Student: The target is a bacterial MerR family transcriptional regulator: MIRKERLPVLEGLVLEEDYSLTLRQICRICTVHTEHILELVEEGILEPTGTTVEQYRFRVDSLRRVQVSCRLQQDLGINLAGVALAVDLLEEIEQLRSRLGFEESD

The starting antibody Fv, numbered sequentially along each chain, is: VH: QVQLKQSGAELMKPGASVKISCKATGYTFTFELIEWVKQRPGHGLEWIGEINLRTGKTNYNEKFKGKATLTADTSSNTAYMQLSSLTSEDSAVYYCARLSIILEDEEIFLALDFWGQGTSVTVSS VL: DIQLTQSPASLSASVGETVTITCRASGNLDNALAWYQQKQGKSPQLLVYNANLLADGVPSRFSGSGSGTQYSLKINSLQPEDFGNYYCQHDYGTLYTFGGGTKLELK

Modelled complex:
Amino acid sequence: MIRKERLPVLEGLVLEEDYSLTLRQICRICTVHTEHILELVEEGILEPTGTTVEQYRFRVDSLRRVQVSCRLQQDLGINLAGVALAVDLLEEIEQLRSRLGFEESD
Amino acid sequence: QVQLKQSGAELMKPGASVKISCKATGYTFTFELIEWVKQRPGHGLEWIGEINLRTGKTNYNEKFKGKATLTADTSSNTAYMQLSSLTSEDSAVYYCARLSIILEDEEIFLALDFWGQGTSVTVSS
Amino acid sequence: DIQLTQSPASLSASVGETVTITCRASGNLDNALAWYQQKQGKSPQLLVYNANLLADGVPSRFSGSGSGTQYSLKINSLQPEDFGNYYCQHDYGTLYTFGGGTKLELK
Repeated sequence: MIRKERLPVLEGLVLEEDYSLTLRQICRICTVHTEHILELVEEGILEPTGTTVEQYRFRVDSLRRVQVSCRLQQDLGINLAGVALAVDLLEEIEQLRSRLGFEESD
Repeated sequence: QVQLKQSGAELMKPGASVKISCKATGYTFTFELIEWVKQRPGHGLEWIGEINLRTGKTNYNEKFKGKATLTADTSSNTAYMQLSSLTSEDSAVYYCARLSIILEDEEIFLALDFWGQGTSVTVSS
Repeated sequence: DIQLTQSPASLSASVGETVTITCRASGNLDNALAWYQQKQGKSPQLLVYNANLLADGVPSRFSGSGSGTQYSLKINSLQPEDFGNYYCQHDYGTLYTFGGGTKLELK
């Protein structure tokens, strides 16, 4: 089945399907350098499968993590350890809101 | 359905500047890459650069640095390309195209599946 | 930069023939290669992506193949609407490169 999707729809599909991105694809989509993505992996912000850089596969929700991480670093100037904590907390908040029925449909 | 509509043809004098628009319609998006491509008569296709409509981040073909400037207006989903210091070498048809994310069998693919109609720029001698 | 060498530069064929256009890369593309058709006076249209996947609405008489540095576009049983120009293109890394093109003409 062939679908042409926008990134917000793609991010939603991560919850229902097991899509993955290569390192090349994530760098391309987010318009960031390979070195930046590798820093996020080393810090645990991104957790790809695979044993070598060429074999890395990232979940689609990694796109949101990269976007949030870049904004936190750029806007707040916090280090990567702080970024890792902030990203985890933001996702926990989003998850808790979903369970409480705070859906952002429309 | 996705459409890329480009601004109309331009007749320019040497040394002038021109700004070409590419408006995306038929969808709302968060991460959208617009590619710009040059085609001179009788020549092939040459990539100029790309811009992310949401972040404004750009990548350029080194050949076009200093010649082309890519900008975007996210509120109108419009990309712009400005060509400066025009010469006869800049006479061409310029295309914008969208990089699409294609989902197939739990795999993700990238492709330029939507192209604008092209904008002809003619630089008189 | 990975360069693309497309051959032949031009090709004459009759309706009903089968033709093959090739694209050779100066380095491994990992199947990050696409094929486009451009008819006279029109914008390019995507035919094949990821080396061998047909774009939506493309007739099954078109097929892409290859890997690594060698790629091909095959058109079985040519139809009158298939004449025009064909380009390969890669987007390996953050750069786009197009092949020189192949003009497919009615014999």

Tutor: Every structure and every mutation's effect here comes from prediction rather than measurement.

Student: Heavy-chain Glu50 forms a salt bridge with target Arg28. What does Glu50Asp mean for binding?

Tutor: Predicted binding is about the same, so the starting design stays. The shorter acid still reaches Arg28, which probably explains the tolerance.

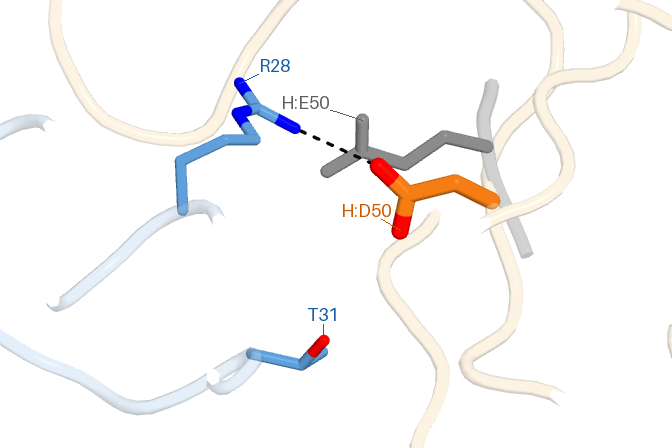
Heavy-chain Glu50Asp, with the old side chain gray, the new one orange, and target Arg28 and Thr31 blue. In every panel, a dashed line is a polar contact in that particular model; the description keeps to bonds found in a majority of the models.

Student: Heavy-chain Ile102 rests against target Lys4. Is Ile102Glu harmful or helpful?

Tutor: Harmful, by prediction. The candidate cannot be placed reliably on the target. An acid near lysine looks attractive, but isoleucine's nonpolar surface may matter more.

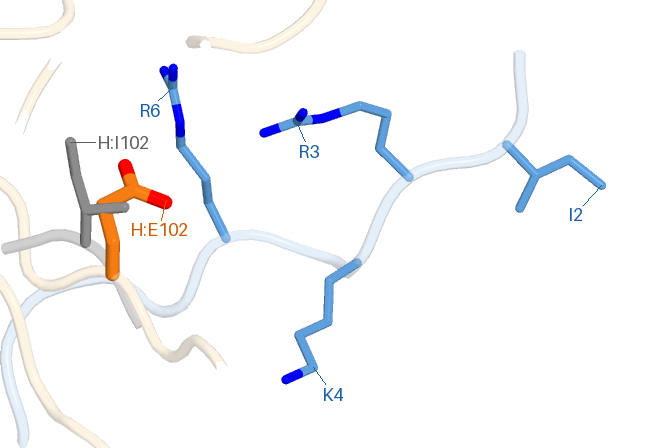
Heavy-chain Ile102Glu with target Ile2, Arg3, Lys4 and Arg6.

Student: Light-chain Tyr96 lies against target Arg28 and hydrogen-bonds to it. How does Tyr96Asp affect the favorability of binding?

Tutor: It is essentially unaffected in the model, and the mutation is not kept. Aspartate makes a salt bridge with Arg28, apparently an even trade.

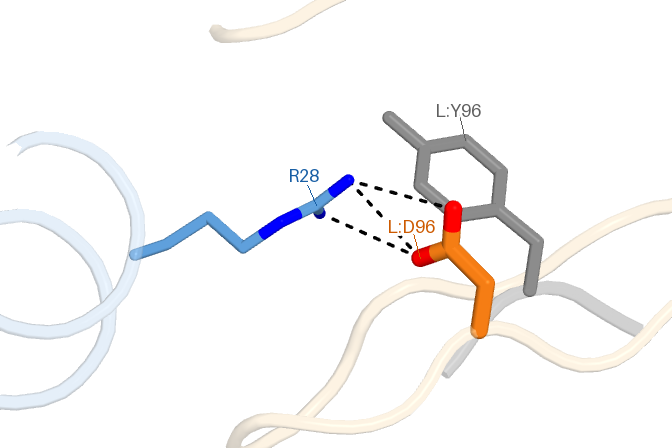
Light-chain Tyr96Asp with target Arg28.

Student: What is predicted for heavy-chain Glu50Arg + heavy-chain Glu106Thr + light-chain Gly93Asn? Glu50 pairs with target Arg28, Glu106 grazes target Asp18 to Ser20, and Gly93 brushes target Arg24 and Arg28.

Tutor: Complex formation should be little changed, so the starting design stays. Heavy-chain Arg50 brings a like charge near target Arg28 but also meets target Thr31, as does heavy-chain Asn59. The added packing may offset the repulsion.

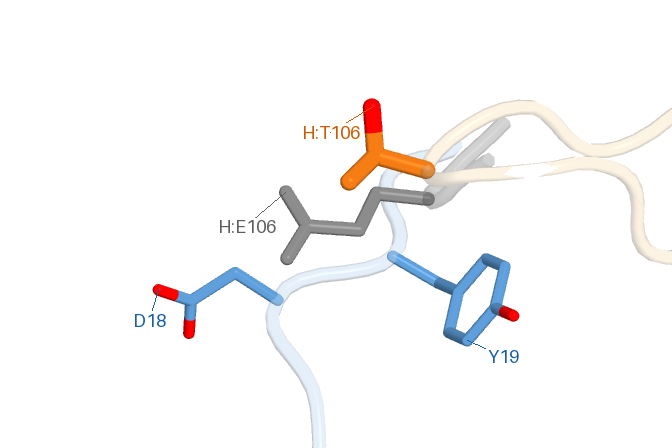
Heavy-chain Glu106Thr with target Asp18 and Tyr19.

Student: How would you describe the impact of heavy-chain Ile102Glu + heavy-chain Glu104Arg + light-chain Ala32Asp? The old residues contact target Lys4, Ile2 and Arg24, respectively.

Tutor: Negative for predicted binding, with no dependable arrangement of the complex. Ile102Glu is unfavorable alone and could account for this, leaving the other mutations' effects unknown.

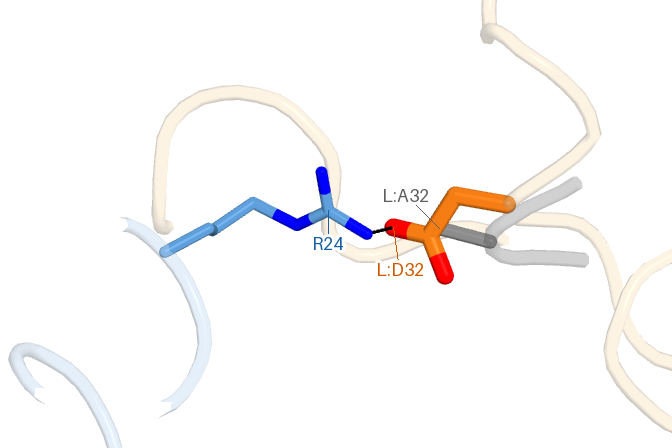
Light-chain Ala32Asp with target Arg24.

Student: Heavy-chain Asp113 has no consistent target contact. Might Asp113Tyr bind more poorly?

Tutor: No, it is expected to bind better and becomes the best design so far. Tyrosine makes no steady contact either, but the antibody shifts. Heavy-chain Phe31 meets target Ile29 and Leu63, heavy-chain Leu33 meets target Arg28, and heavy-chain Phe29 leaves target Arg6. The benefit seems indirect, perhaps through the shape of CDR-H3, the loop containing this position.

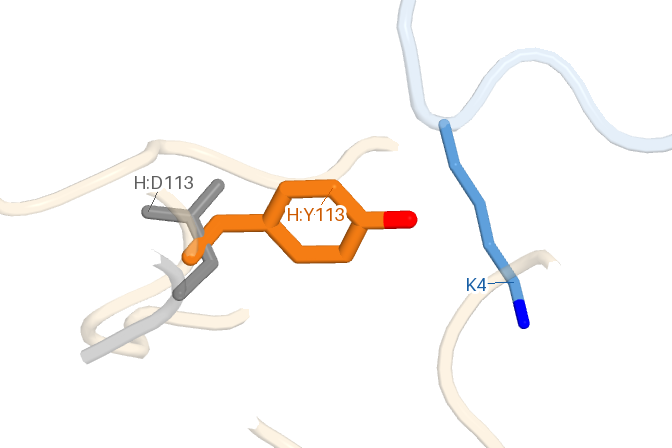
Heavy-chain Asp113Tyr with target Lys4.

Student: What is the consequence of heavy-chain Thr30Pro + heavy-chain Tyr113Glu + light-chain Ala32Val? Thr30 now hydrogen-bonds to target Glu11, Tyr113 has no regular partner on the target, and Ala32 skims target Arg24.

Tutor: Reduced binding is predicted. Valine packs against Arg24, but proline loses the hydrogen bond, and heavy-chain Leu99 and Ile101 release target Arg28 and Leu10. Restoring an acid at heavy-chain position 113 may undo the earlier gain, though no mutation is isolated here.

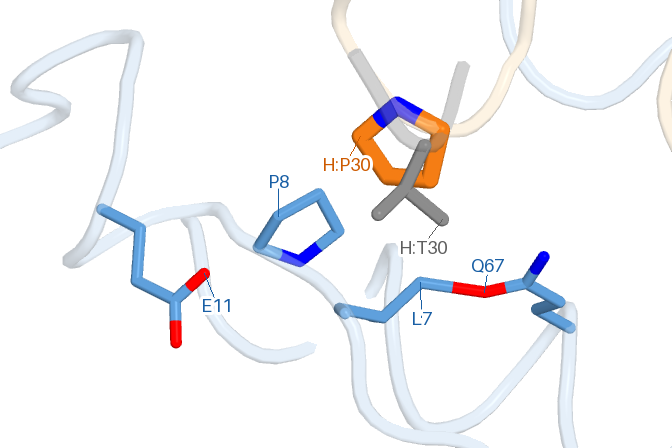
Heavy-chain Thr30Pro with target Leu7, Pro8, Glu11 and Gln67.

Student: Does heavy-chain Asn52Tyr + light-chain Tyr49Glu + light-chain Tyr96Leu help or harm? Asn52 lightly touches target Ile29 and Thr31, the framework residue Tyr49 grazes target Lys4, and Tyr96 leans on target Arg28.

Tutor: It is predicted to harm binding greatly, and no trustworthy complex emerges. Crowding by the new tyrosine or loss of the aromatic ring beside Arg28 could contribute, but the causes cannot be separated.

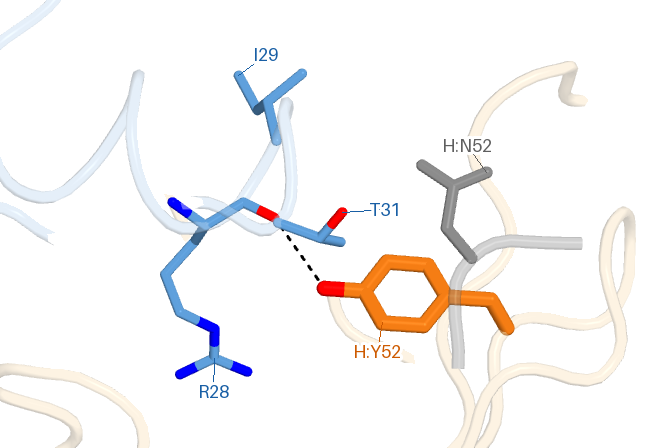
Heavy-chain Asn52Tyr with target Arg28, Ile29 and Thr31.

Student: Heavy-chain Phe109 only just reaches target Gln25. What does Phe109Tyr do to the favorability of binding?

Tutor: It goes down in the prediction. Tyrosine's own contact stays marginal, but the antibody moves, and heavy-chain Leu33 and Leu99 come off target Arg28. The added hydroxyl may disturb how CDR-H3 sits.

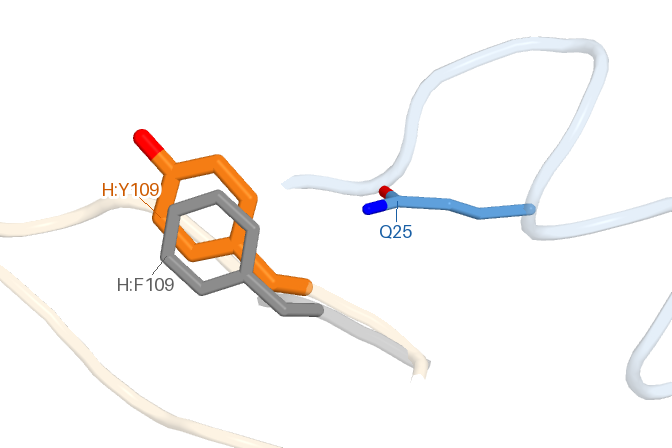
Heavy-chain Phe109Tyr with target Gln25.

Student: Light-chain Gly93 brushes target Arg24. What do you expect from Gly93Phe?

Tutor: Complex formation is predicted to be disfavored. The ring does pack against target Leu23 and Arg24, but the antibody shifts and heavy-chain Leu33 loses target Arg28. The extra bulk seems to cost a better fit elsewhere.

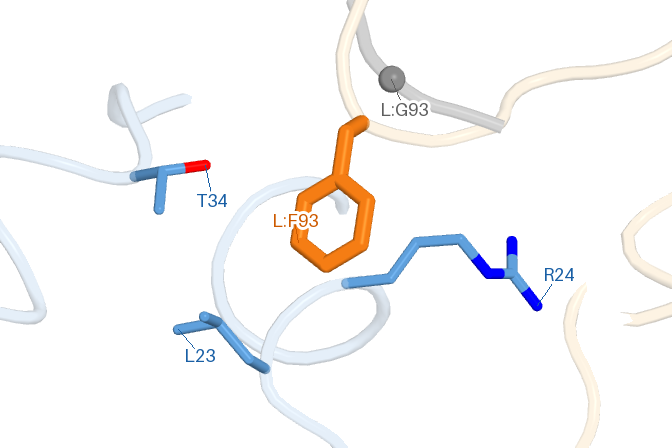
Light-chain Gly93Phe with target Leu23, Arg24 and Thr34.

Student: What impact does heavy-chain Lys57Ser + heavy-chain Glu107Tyr + light-chain Asp91Trp have? Lys57 lies against target Thr31 and Cys70, and Glu107 skims target Tyr19. Asp91 has a salt bridge with target Arg28 and a backbone hydrogen bond with target Arg24.

Tutor: Strongly negative for predicted binding, with the antibody's placement uncertain. Serine may be too short to keep lysine's packing, and tryptophan puts uncharged bulk beside the arginines. Either could contribute.

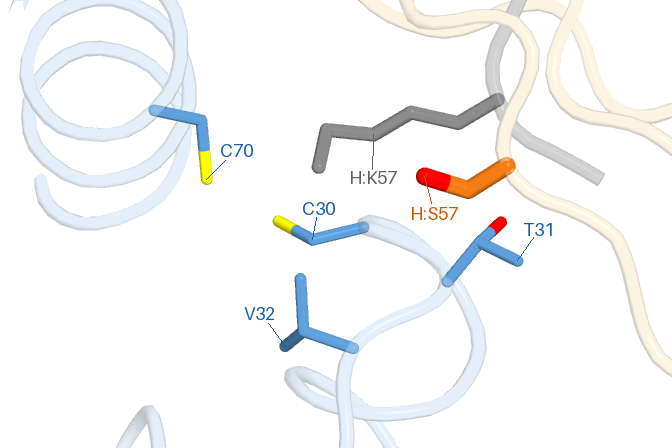
Heavy-chain Lys57Ser with target Cys30, Thr31, Val32 and Cys70.

Student: Might heavy-chain Leu110Ser + light-chain Ala32Met + light-chain Tyr92Phe bind more poorly? Leu110 sits on target Gln25 and Ile29, while Ala32 grazes target Arg24 and Tyr92 packs against it.

Tutor: Yes, far poorer binding is expected, and the model settles on no reliable complex. Losing leucine's nonpolar contact with the target helix is a plausible cause, although the light-chain mutations may share the blame.

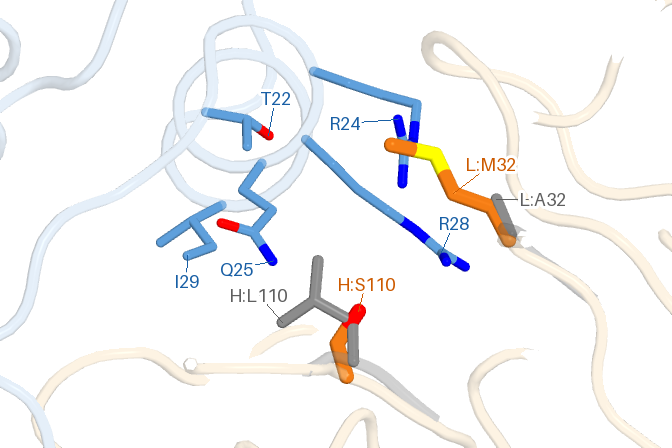
Heavy-chain Leu110Ser + light-chain Ala32Met, laid onto the earlier design's pose, with target Arg24, Gln25, Arg28 and Ile29.

Student: How would you summarize heavy-chain Leu33Val + Asn52Gln + Lys57Leu? Leu33 contacts target Arg28 and Ile29, Asn52 brushes target Ile29 and Thr31, and Lys57 rests on target Thr31 and Cys70.

Tutor: Greatly enhanced binding is predicted, making this the best design so far. Valine keeps Ile29, the longer glutamine packs against target Cys30 and Thr31, and leucine covers lysine's partners without a charge. The antibody shifts, bringing heavy-chain Phe29 to target Leu10 and heavy-chain Thr55 to target Gln67, while light-chain Asp91 loses its bonds to target Arg24 and Arg28. A closer fit around Thr31 probably helps, but the credit belongs to the whole set.

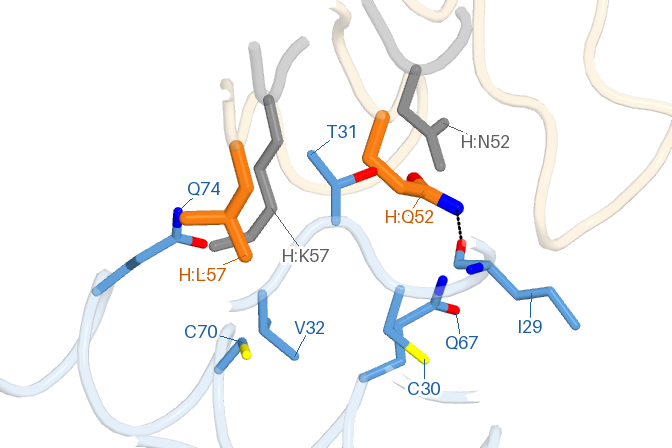
Heavy-chain Lys57Leu + Asn52Gln with target Ile29, Cys30, Thr31, Gln67 and Cys70.

Student: How does heavy-chain Phe29Leu + Leu57Arg + Leu110Glu affect the favorability of binding? Phe29 touches target Leu10, Leu57 covers target Thr31 and Cys70, and Leu110 spans target Gln25, Arg28 and Ile29.

Tutor: The computed favorability falls sharply, and no convincing placement remains. Replacing the packed leucines with charged residues is a likely reason, since charges are costly to shield from water.

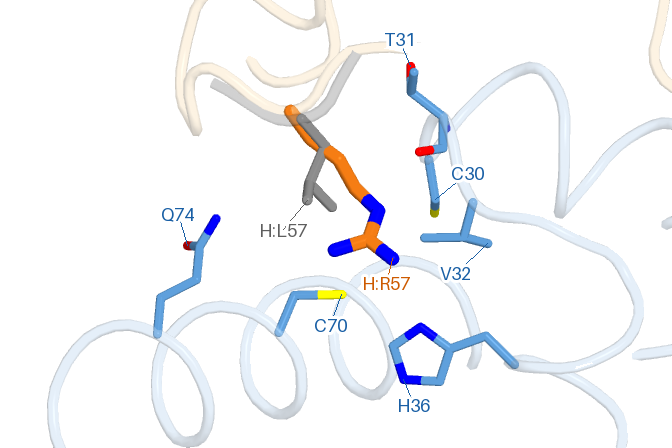
Heavy-chain Leu57Arg, laid onto the earlier design's pose, with target Thr31, Val32, Cys70 and Gln74.

Student: Is heavy-chain Phe29Leu + light-chain Asp56Trp + light-chain Tyr92Met harmful or helpful? Phe29 contacts target Leu10, Asp56 forms a salt bridge with target Arg6, and Tyr92 now only skims target Arg24.

Tutor: Neither; the prediction is roughly neutral, so the set is not kept. Leucine meets target Glu11, methionine stays marginal, and tryptophan lies against target Arg3 and Lys4, perhaps compensating for the lost salt bridge. Phe29Leu being tolerated here casts more suspicion on the previous candidate's charged residues.

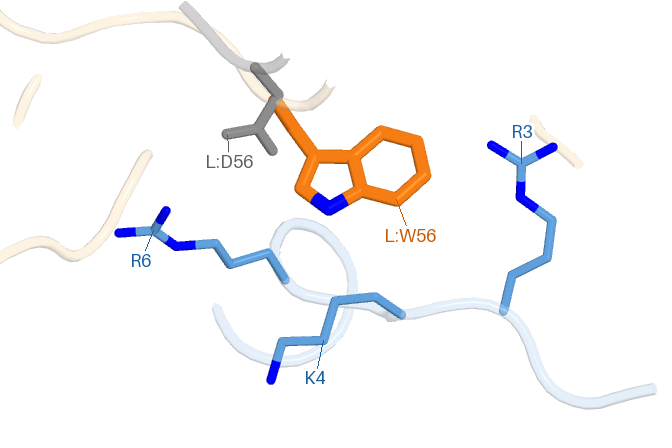
Light-chain Asp56Trp with target Arg3, Lys4 and Arg6.

Student: What is predicted for heavy-chain Thr30Pro + heavy-chain Phe31Tyr + light-chain Thr94Ser? Thr30 hydrogen-bonds to target Glu11 and, through backbone, to target Gln67. Phe31 packs against target Ile29, Leu63 and Gln67, and Thr94 has a backbone hydrogen bond to target Arg28.

Tutor: Complex formation is predicted to be favored, and the set is kept. Tyrosine retains phenylalanine's contacts, adds target Leu15 and Arg64, and hydrogen-bonds to Arg64's backbone. Proline keeps only the Gln67 bond, and serine has no lasting contact. Light-chain Asp91 regains its salt bridge with target Arg28 as heavy-chain Glu50 loses its own. Tyrosine's hydroxyl is a tempting explanation, but Phe31Tyr is never tried alone.

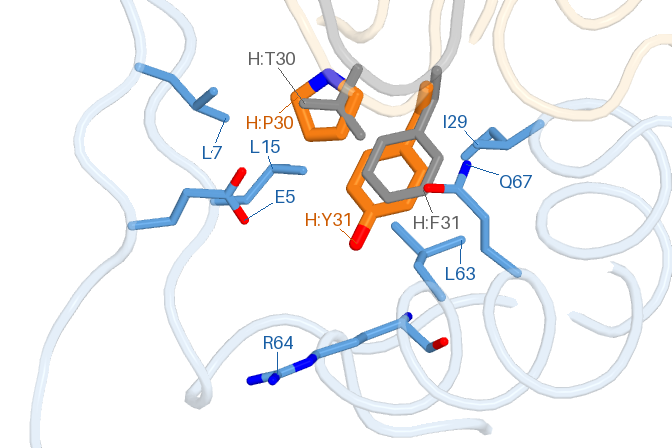
Heavy-chain Phe31Tyr + Thr30Pro with target Leu15, Ile29, Leu63, Arg64 and Gln67.

Student: Which design is best overall?

Tutor: That last candidate, predicted to bind far better than the start. It carries heavy-chain Thr30Pro + Phe31Tyr + Leu33Val + Asn52Gln + Lys57Leu + Asp113Tyr and light-chain Thr94Ser: VH: QVQLKQSGAELMKPGASVKISCKATGYTFPYEVIEWVKQRPGHGLEWIGEIQLRTGLTNYNEKFKGKATLTADTSSNTAYMQLSSLTSEDSAVYYCARLSIILEDEEIFLALYFWGQGTSVTVSS VL: DIQLTQSPASLSASVGETVTITCRASGNLDNALAWYQQKQGKSPQLLVYNANLLADGVPSRFSGSGSGTQYSLKINSLQPEDFGNYYCQHDYGSLYTFGGGTKLELK

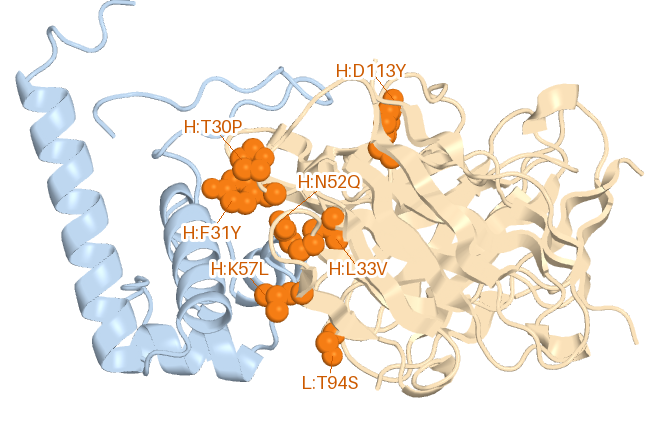
The final complex, with the target pale blue, the antibody pale orange, and side chains that differ from the start as orange spheres.

Student: What does this target want from a binder?

Tutor: The predictions favor surrounding target Arg28 with both acids and packing groups. Heavy-chain Glu35 and light-chain Asp91 supply the charge, while heavy-chain Leu99 and Leu110 and light-chain Tyr96 lie against it. Adding another acid there brings no evident gain.

Nearby, they favor uncharged side chains that fit closely. Heavy-chain Tyr31 offers a ring and a hydrogen bond near target Leu63 and Arg64, heavy-chain Val33 meets target Ile29, and heavy-chain Gln52 and Leu57 cover the patch formed by target Cys30, Thr31 and Cys70. Nonpolar heavy-chain Leu103 and Ile108 rest on target Tyr19, and heavy-chain Tyr113 seems to help indirectly.

The predictions argue against an acid at heavy-chain 102, tyrosine at heavy-chain 109 and phenylalanine at light-chain 93. Less certainly, because the mutations come in sets, they discourage serine or arginine at heavy-chain 57, serine or glutamate at heavy-chain 110, and tryptophan at light-chain 91.